# Substitutions in a helical minibinder against a DUF2513 protein

The target was a DUF2513 domain-containing protein from Bacillaceae, or possibly one domain of it, and the starting design was a 77-residue minibinder.

Target sequence: MKLNHDCVRALLLVVEDDTSGGYLFLRHLKAAPSLSAYSDDEILYTASKLREAGFVHAKPVRGSNKIMDMVISEITWEGHEFLDNIRDHKVWKATKEATSKVASTSITIVADVAKSYISKKLGLS

Starting design: DYRKLAKIAMEILKILIKKNPDSKYYEVFKEILKLLKHIHEKNKNTPFTPEDEENITFLIDVLKDLIKKLKKEEKKQ

A model of the two together, with the target as the first chain:
């Protein structure tokens, strides 16, 4: 399955906005309007990639050779930094445009590009 | 015995859900119960896999954390 970077951003925003007690199950993620257009499998895949990148603390609930749920407990410090950089729509659009020119784009490369764009925009010269 | 542990956790969850309908943890309790029921029912005639045991352990750890938080919030009132 190909990683959808818009799903990555939307999922992080949903986790940040949650007030329900610190554990988000797939059912809670699916209830968010911003995630309603993504399938269960796409949401679970995105959560797993955010976990692998170290941007969220999450635990898979596995069964029958698949992930049945991905329970997200928090956004990490690195995840917050990434989200803060991509929250601005102009930064996000520029990041997606820059990373679309690369044949393979991981979350960590997307994060690095977003940080670089912000540094340039701040005129670090 | 993981089967007994899961059954006890499900009974505790049923009580918590009944007694705490207005808790911010209500929906989380229901999700934990749903997953434990699924694991228990799919394996009623077969031994739990190591994967099932890991899932049960994790869900019980979440339940313990939520009970601790619930107790702490009740003491403030």
């Amino acid at each position: 399955m190909k990683l959808n970077h818009d799903c990555v951003r939307a999922l992080l925003l949903v986790v940040e906005d949650d007030t329900s007690g610190g554990y988000l199950f797939l059912r809670h993620l699916k209830a968010a309007p911003s995630l309603s257009a993504y399938s269960d499998d796409e949401i679970l895949y995105t959560a797993s990639k955010l976990r692998e990148a170290g941007f969220v603390h999450a635990k898979p609930v596995r069964g029958s050779n698949k992930i049945m749920d991905m329970v997200i407990s928090e956004i990490t410090w690195e995840g917050h930094e990434f989200l803060d950089n991509i929250r601005d729509h102009k930064v996000w659009k520029a990041t997606k445009e820059a990373t679309s020119k690369v044949a393979s784009t991981s979350i960590t490369i997307v994060a690095d590009v977003a940080k670089s764009y912000i540094s340039k925009k701040l005129g670090l010269s | 015995d993981y089967r007994k542990l899961a059954k006890i956790a499900m009974e505790i969850l049923k009580i918590l859900i009944k007694k705490n309908p207005d808790s911010k943890y209500y929906e989380v309790f229901k999700e934990i119960l749903k997953l434990l029921k699924h694991i228990h029912e799919k394996n009623k005639n077969t031994p739990f896999t190591p994967e099932d045991e890991e899932n049960i352990t994790f869900l019980i750890d979440v339940l313990k954390d939520l009970i601790k938080k619930l107790k702490k919030e009740e003491k403030k009132q």

All structures and changes in binding described here were computed, and none was measured.

The binder presented its second and third helices to the target. From helix 2, Val28, Glu31 and Leu35 lay against the target's Phe25, while Glu27 and Glu31 formed salt bridges with its Arg27. Tyr25 met the target's Gly21, and His38 its Met68. From helix 3, Phe58 rested on the target's strand residues Lys59, Val61 and Val71, and Asn55 hydrogen-bonded to the backbone of its Arg62. Farther along, Val62, Asp65 and Leu66 gathered around Tyr23 in a target loop.

Each design was made from, and compared with, the best one so far, called the parent sequence.

## Leu35His

Leu35His, in helix 2, was predicted to be helpful. Leucine had simply packed against the target's Phe25. Histidine kept that contact and also reached the target's Asp69, donating a hydrogen bond. A ring that can both lie against an aromatic neighbour and pair with a carboxylate probably suited this mixed surface, although the binder's His38 lost touch with the target's Met68 and its Glu54 no longer packed against the target's Lys59. This design became the parent sequence.

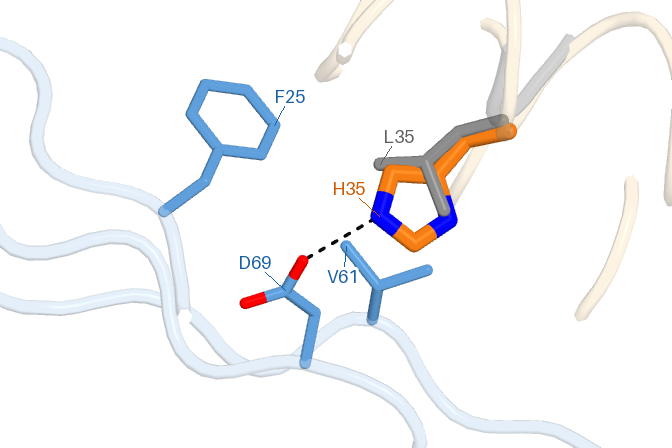
Leu35His beside the target's Phe25, Val61 and Asp69, with the old side chain gray, the new one orange and target residues blue. These views use one predicted model apiece and draw its polar contacts as dashes; only those that persist from model to model count as bonds in the text.

## Phe58Ile + Leu59Val + Val62Thr

Together, these helix 3 substitutions were predicted to be harmless. Ile58 kept the target's Lys59 but no longer reached Val61 or Val71, Val59 fell short of the target's Phe25, and Thr62 stayed on its Tyr23. The binder's Ile32 replaced Val28 against Phe25. The contacts do not explain why so much lost packing cost so little. The parent sequence was kept.

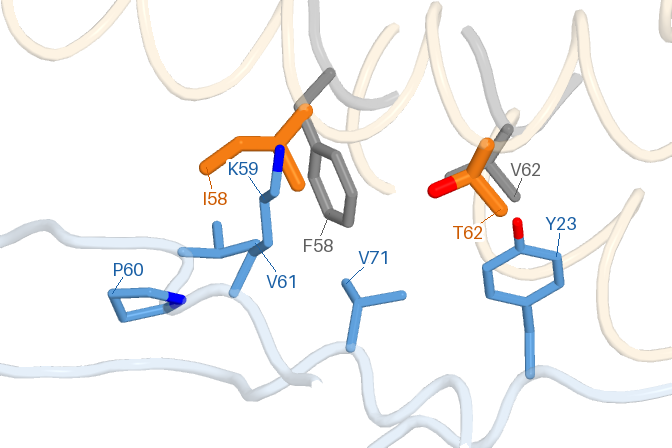
Phe58Ile and Val62Thr with the target's Tyr23, Lys59, Pro60, Val61 and Val71.

## Lys24Gln

Lys24Gln performed on a par with the parent sequence in silico and was not adopted. In this binder loop, glutamine lay against the target's Ser20 just as lysine had, suggesting that the contact did not need a positive charge.

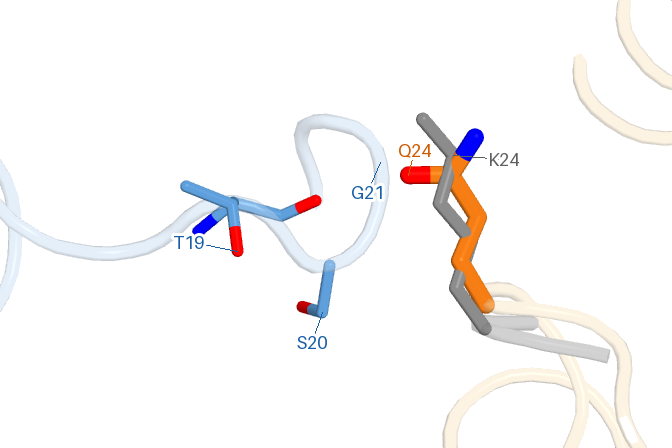
Lys24Gln near the target's Thr19, Ser20 and Gly21.

## Val28Phe + Val62Asp

The design carrying Val28Phe + Val62Asp was expected to be a far weaker binder and was dropped. The valines had touched the target's Phe25 and Tyr23, respectively, but the variant could not be placed reliably on the target. A bulky ring at 28 may have crowded the site, or a carboxylate at 62 may have been costly to bury against tyrosine; the two cannot be separated.

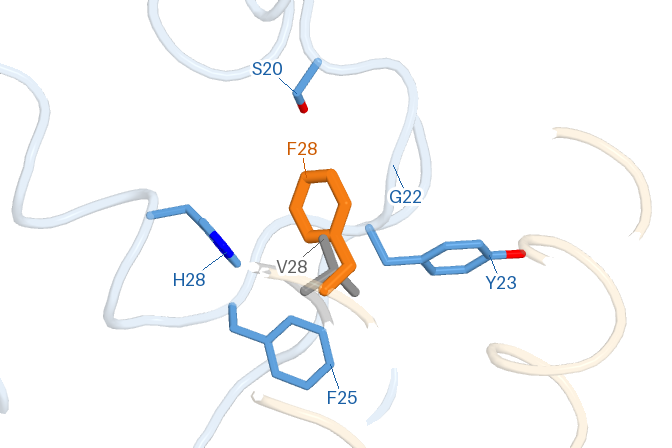
Val28Phe with the target's Ser20, Gly22, Tyr23, Phe25 and His28.

## Ile32Lys

Ile32Lys, in helix 2, underperformed badly in silico and was rejected. Isoleucine had only grazed the target's Phe25, whereas lysine packed against it and formed a salt bridge with the target's Asp69. The binder shifted, however. Its Lys24 found new polar partners, while Glu31 and His35 left Phe25 and Tyr25 left the target's Gly21. The new ion pair apparently could not repay the packing lost in this particular arrangement.

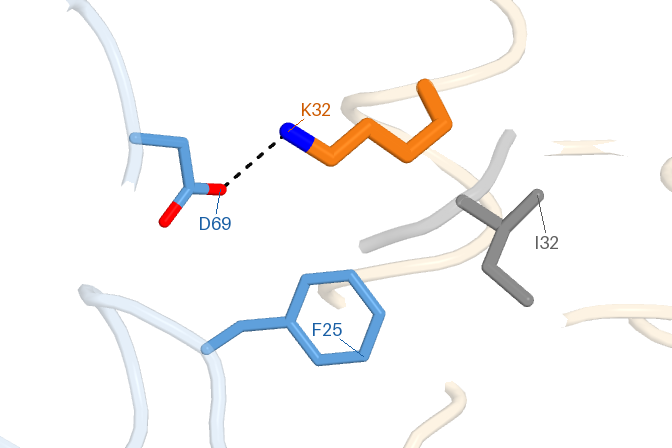
Ile32Lys with the target's Phe25 and Asp69.

## Leu66Lys

Leu66Lys, in helix 3, was predicted to be harmful. Lysine preserved leucine's contact with the target's Tyr23 and added hydrogen bonds to the backbone of Ser20 and Gly22 in the same loop. Yet the binder's Asp65 lost its hydrogen bond to Tyr23, and its Tyr25 and Val28 came away from the target. Engaging the loop backbone may have unsettled the surrounding fit. Leucine stayed.

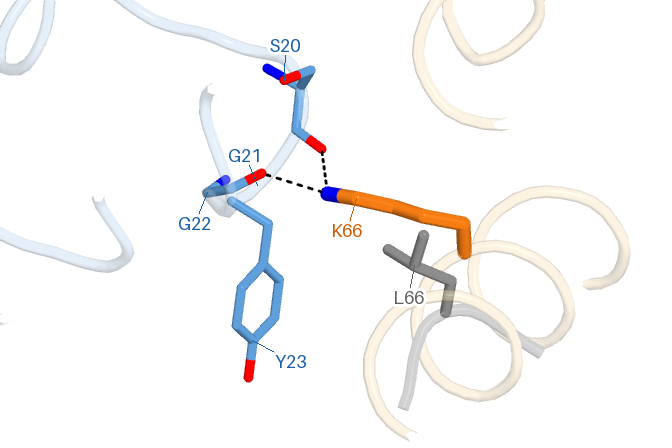
Leu66Lys beside the target's Ser20, Gly21, Gly22 and Tyr23.

## Tyr25Gln + Asp65Asn

This pair left predicted binding essentially unchanged and was not carried forward. In helix 2, Tyr25 had covered the target's Gly21, while glutamine only brushed its Ser20. In helix 3, Asn65 packed less than aspartate against the target's Tyr23 but kept the hydrogen bond, which a neutral amide can also make.

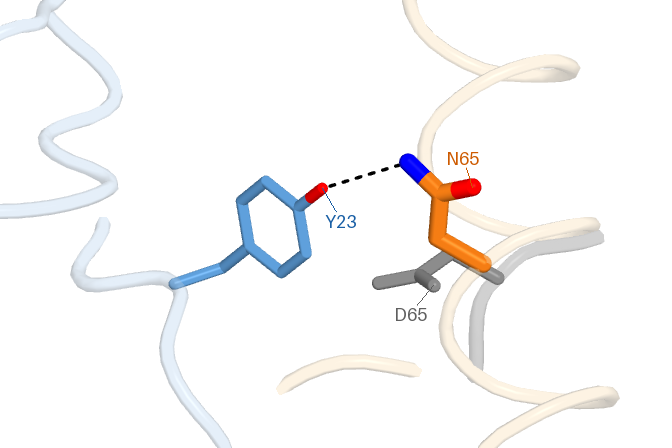
Asp65Asn with the target's Tyr23.

## Glu31Ala + Asp65Ser + Lys69Phe

These substitutions were predicted to be very harmful, and the design was discarded. No dependable binding arrangement emerged. In the parent sequence, Glu31 had engaged the target's Phe25 and Arg27, Asp65 had bonded to its Tyr23, and the binder's Lys69 had skimmed Gly21 and Tyr23. Shortening side chains on both helices plausibly removed too much support, though the new phenylalanine could also have been responsible.

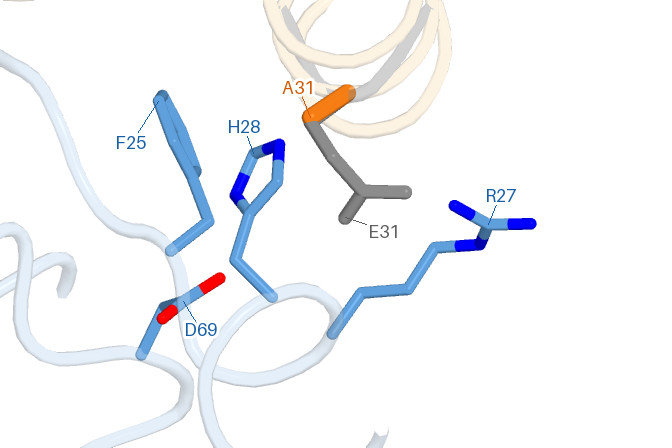
Glu31Ala, with the variant laid onto the parent's pose, near the target's Phe25, Arg27, His28 and Asp69.

## Lys24Val + Phe58Lys

A much weaker binder was expected from Lys24Val + Phe58Lys, so the parent sequence stood. Val24 made only glancing contact with the target loop around Ser20. Lys58 gave up phenylalanine's packing on the target's Val61 and Val71, hydrogen-bonded to the backbone of Pro60, and brought a positive charge close to Arg62. The binder's Glu31 and Glu54 also lost their salt bridges. Since isoleucine at 58 had shed the same packing in a tolerated design, charge is a likelier culprit than lost bulk, though Val24 may have contributed.

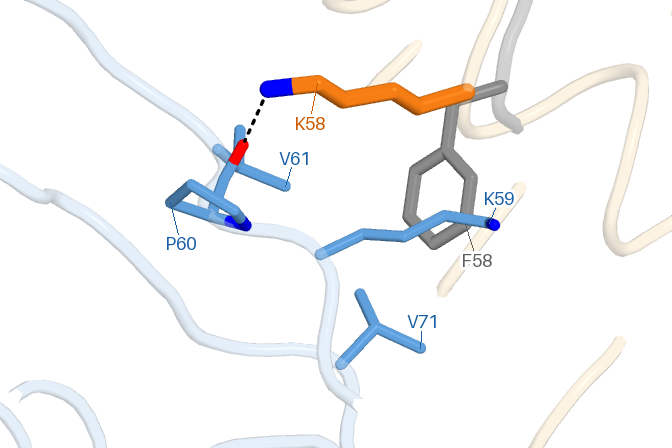
Phe58Lys with the target's Lys59, Pro60, Val61 and Val71.

## Glu51Met + Leu66Phe + Lys69Asp

This helix 3 combination underperformed severely in silico and was set aside. Glu51 had rested against the target's Arg62, Leu66 against its Tyr23, and the binder's Lys69 at the edge of the Tyr23 loop. The variant's placement was too uncertain to show new contacts. It removed an acid beside arginine, enlarged a packing residue and reversed a charge, any of which could have mattered.

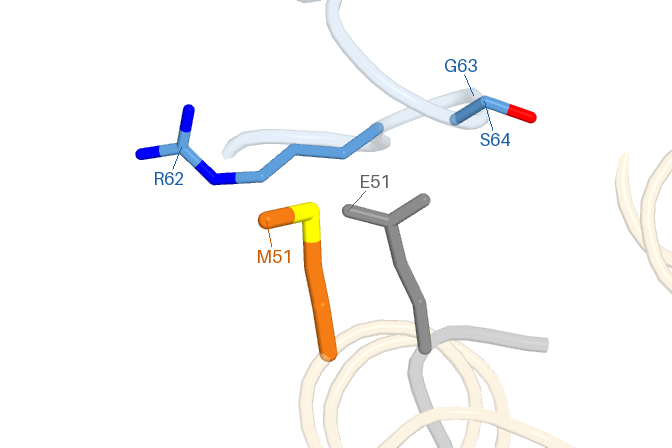
Glu51Met near the target's Arg62, Gly63 and Ser64.

## Glu31Leu

Glu31Leu, in helix 2, was predicted to be harmless but offered no gain, and glutamate was retained. Leucine still packed on the target's Phe25 and Arg27, although the binder's Leu59 lost Phe25. The salt bridge to Arg27 disappeared, but so did the like-charge approach to the target's Asp69. With packing at 31 preserved, those electrostatic changes may have roughly cancelled.

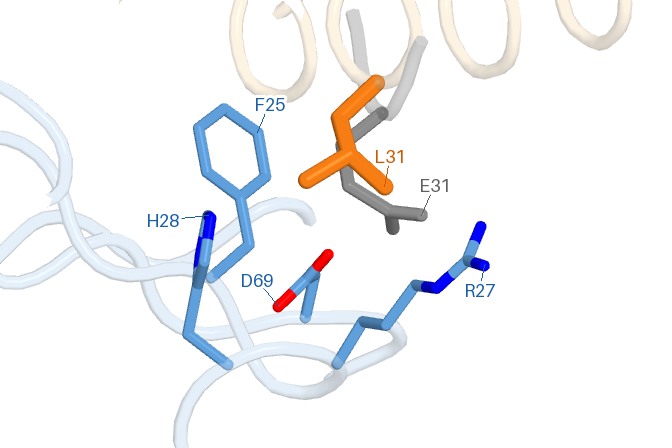
Glu31Leu among the target's Phe25, Arg27, His28 and Asp69.

## Lys69Ala

The Lys69Ala design was expected to be a weaker binder and was not kept. This helix 3 lysine had only lightly touched the target's Gly21 and Tyr23, and alanine made no lasting contact. So small a loss hardly explains the result; the lysine's charge or reach may have mattered beyond direct contact.

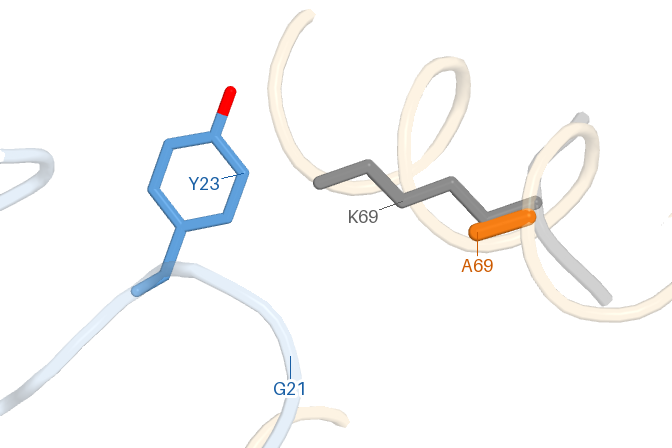
The binder's Lys69Ala near the target's Gly21 and Tyr23.

## Glu31His

Glu31His underperformed the parent sequence in silico and was rejected. Histidine kept the packing on the target's Phe25 and Arg27 and added His28, but made no salt bridge. The binder's Lys34 came close to the like-charged Arg27, and Val28 slipped off Phe25. Leucine had forgone the salt bridge without penalty, so the rigid, polar ring probably fitted this spot less well.

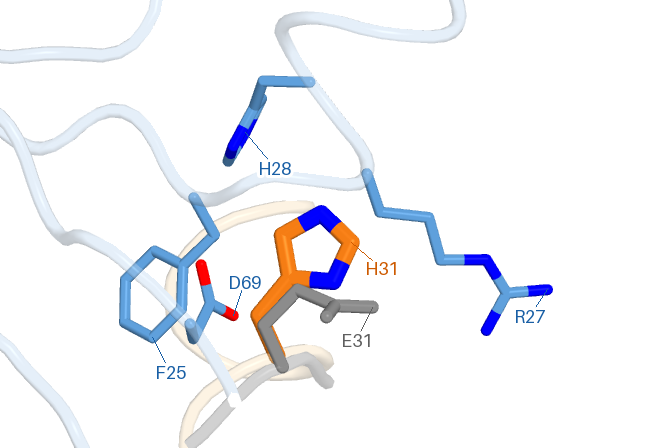
Glu31His among the target's Phe25, Arg27, His28 and Asp69.

## His38Phe + Asn55Ser

His38Phe + Asn55Ser outperformed the parent sequence in silico. In helix 2, His38 had no stable partner, whereas phenylalanine packed on the target's Gly63 and Met68, a natural setting for a nonpolar ring. In helix 3, the smaller Ser55 preserved both asparagine's contact with the target's Val61 and its hydrogen bond to the Arg62 backbone. The binder's His35 also gained Met68 and Leu59 gained Val61, though Glu54 lost its salt bridge. Closer packing on the strands may explain the gain, but neither substitution was tested alone. Both entered the parent sequence.

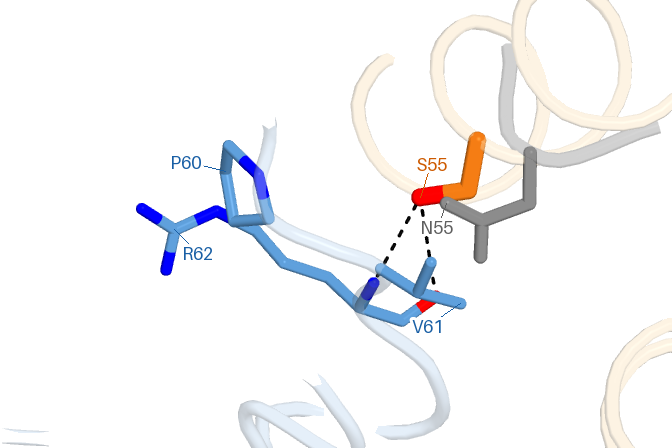
Asn55Ser beside the target's Pro60, Val61 and Arg62.

## Lys24Leu + Ile32Trp

Lys24Leu + Ile32Trp was expected to bind about as well as the parent sequence, although the binder changed position. Residue 24 moved from the fringe of the target's Ser20 to its His28, packing there and hydrogen-bonding through its own backbone. Ile32 had by now settled on the target's Phe25; tryptophan instead reached Val61, Met68 and Asp69, hydrogen-bonding to the last. The binder's Glu31 and His35 left Phe25, while Tyr2 and Tyr25 gained hydrogen bonds to the target backbone. One interface seemed to have been traded for a comparable one, and the pair was not adopted.

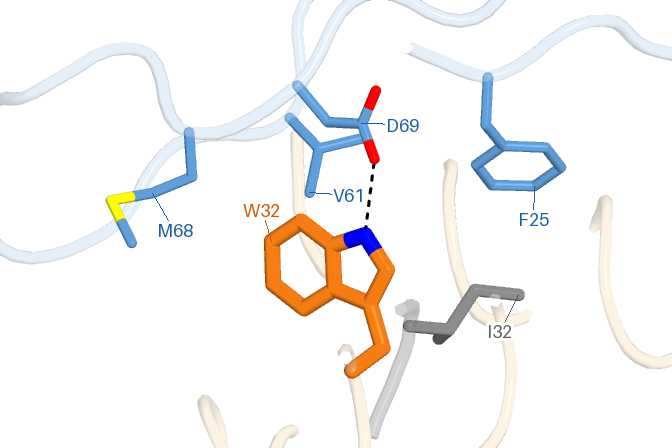
Ile32Trp, with the old binder laid onto the new pose, among the target's Phe25, Val61, Met68 and Asp69.

## Val28Ile + Asp52Gln + Ile67Thr

This design was expected to be a stronger binder and became the parent sequence. In helix 2, Ile28 kept valine's contact with the target's Phe25 and, being slightly longer, also reached Gly21. In helix 3, Asp52 had hovered near the target's Arg62, Gly63 and Ser64; glutamine, longer and able to donate a hydrogen bond, bonded to the Gly63 backbone. Position 67 made no steady contact as either residue. The new contacts offer a plausible explanation, but individual credit cannot be assigned.

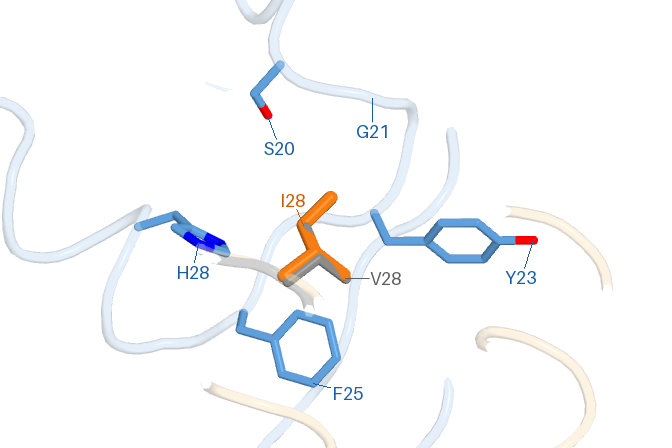
Val28Ile with the target's Ser20, Gly21, Tyr23, Phe25 and His28.

## Ile28Glu + Leu66Phe

Ile28Glu + Leu66Phe was predicted to be harmful and was not retained. Glu28 abandoned the target's Gly21 and Phe25 for a hydrogen bond with its His28, while Phe66 remained on Tyr23 as leucine had. The binder's Lys69 gained a bond to the Gly21 backbone, but Tyr25 left Gly21 and Leu59 left Phe25. Thinner nonpolar cover on Phe25 is a likely cause, though Phe66 may have shared the blame.

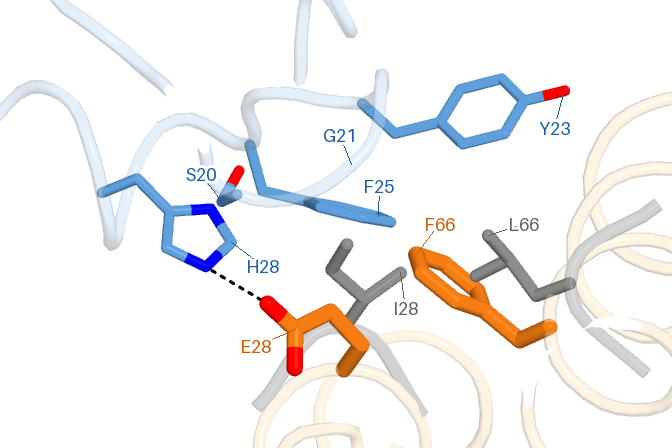
Ile28Glu and Leu66Phe with the target's Ser20, Gly21, Tyr23, Phe25 and His28.

## The final design and what the target wants

The best design carried Val28Ile + Leu35His + His38Phe + Asp52Gln + Asn55Ser + Ile67Thr. It was expected to be a far stronger binder than the starting design, and its interface was predicted with confidence.

Final design: DYRKLAKIAMEILKILIKKNPDSKYYEIFKEILKHLKFIHEKNKNTPFTPEQEESITFLIDVLKDLTKKLKKEEKKQ

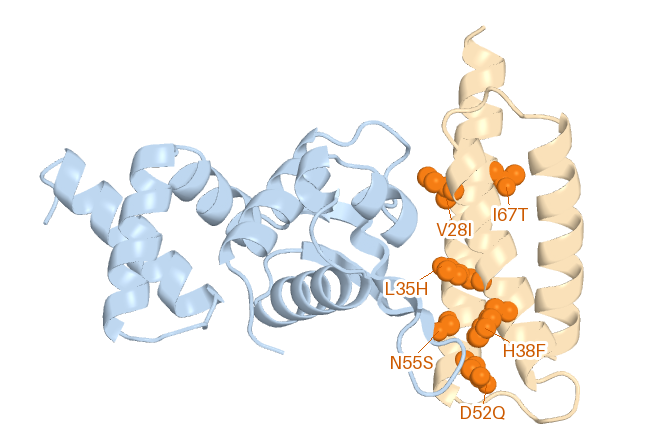
The final complex, with the target pale blue, the binder pale orange and side chains that differ from the start as orange spheres.

The predictions favor a binder that covers the target's Phe25 with aliphatic side chains at 28, 32 and 59, together with a histidine at 35 that also hydrogen-bonds to the target's Asp69. Position 31 accepted glutamate or leucine against Phe25 and Arg27, but fared worse with histidine.

Along the target's strands and the adjoining loop, the favored arrangement has phenylalanine at 38 against Met68, a nonpolar residue at 58, and neutral polar side chains at 52 and 55 bonding to the backbone of Gly63 and Arg62. The choices at 28, 38, 52 and 55 were supported only in combination. Around the target's Tyr23, the predictions favor a compact, uncharged residue at 62, a hydrogen-bonding partner at 65, leucine at 66 and lysine at 69.

They argue against lysine at 32 or 66, alanine at 69 and, less certainly, charges at 28, 58 or 62. New hydrogen bonds and salt bridges accompanied predicted gains when the packing on Phe25 survived, and brought no net benefit when it was displaced.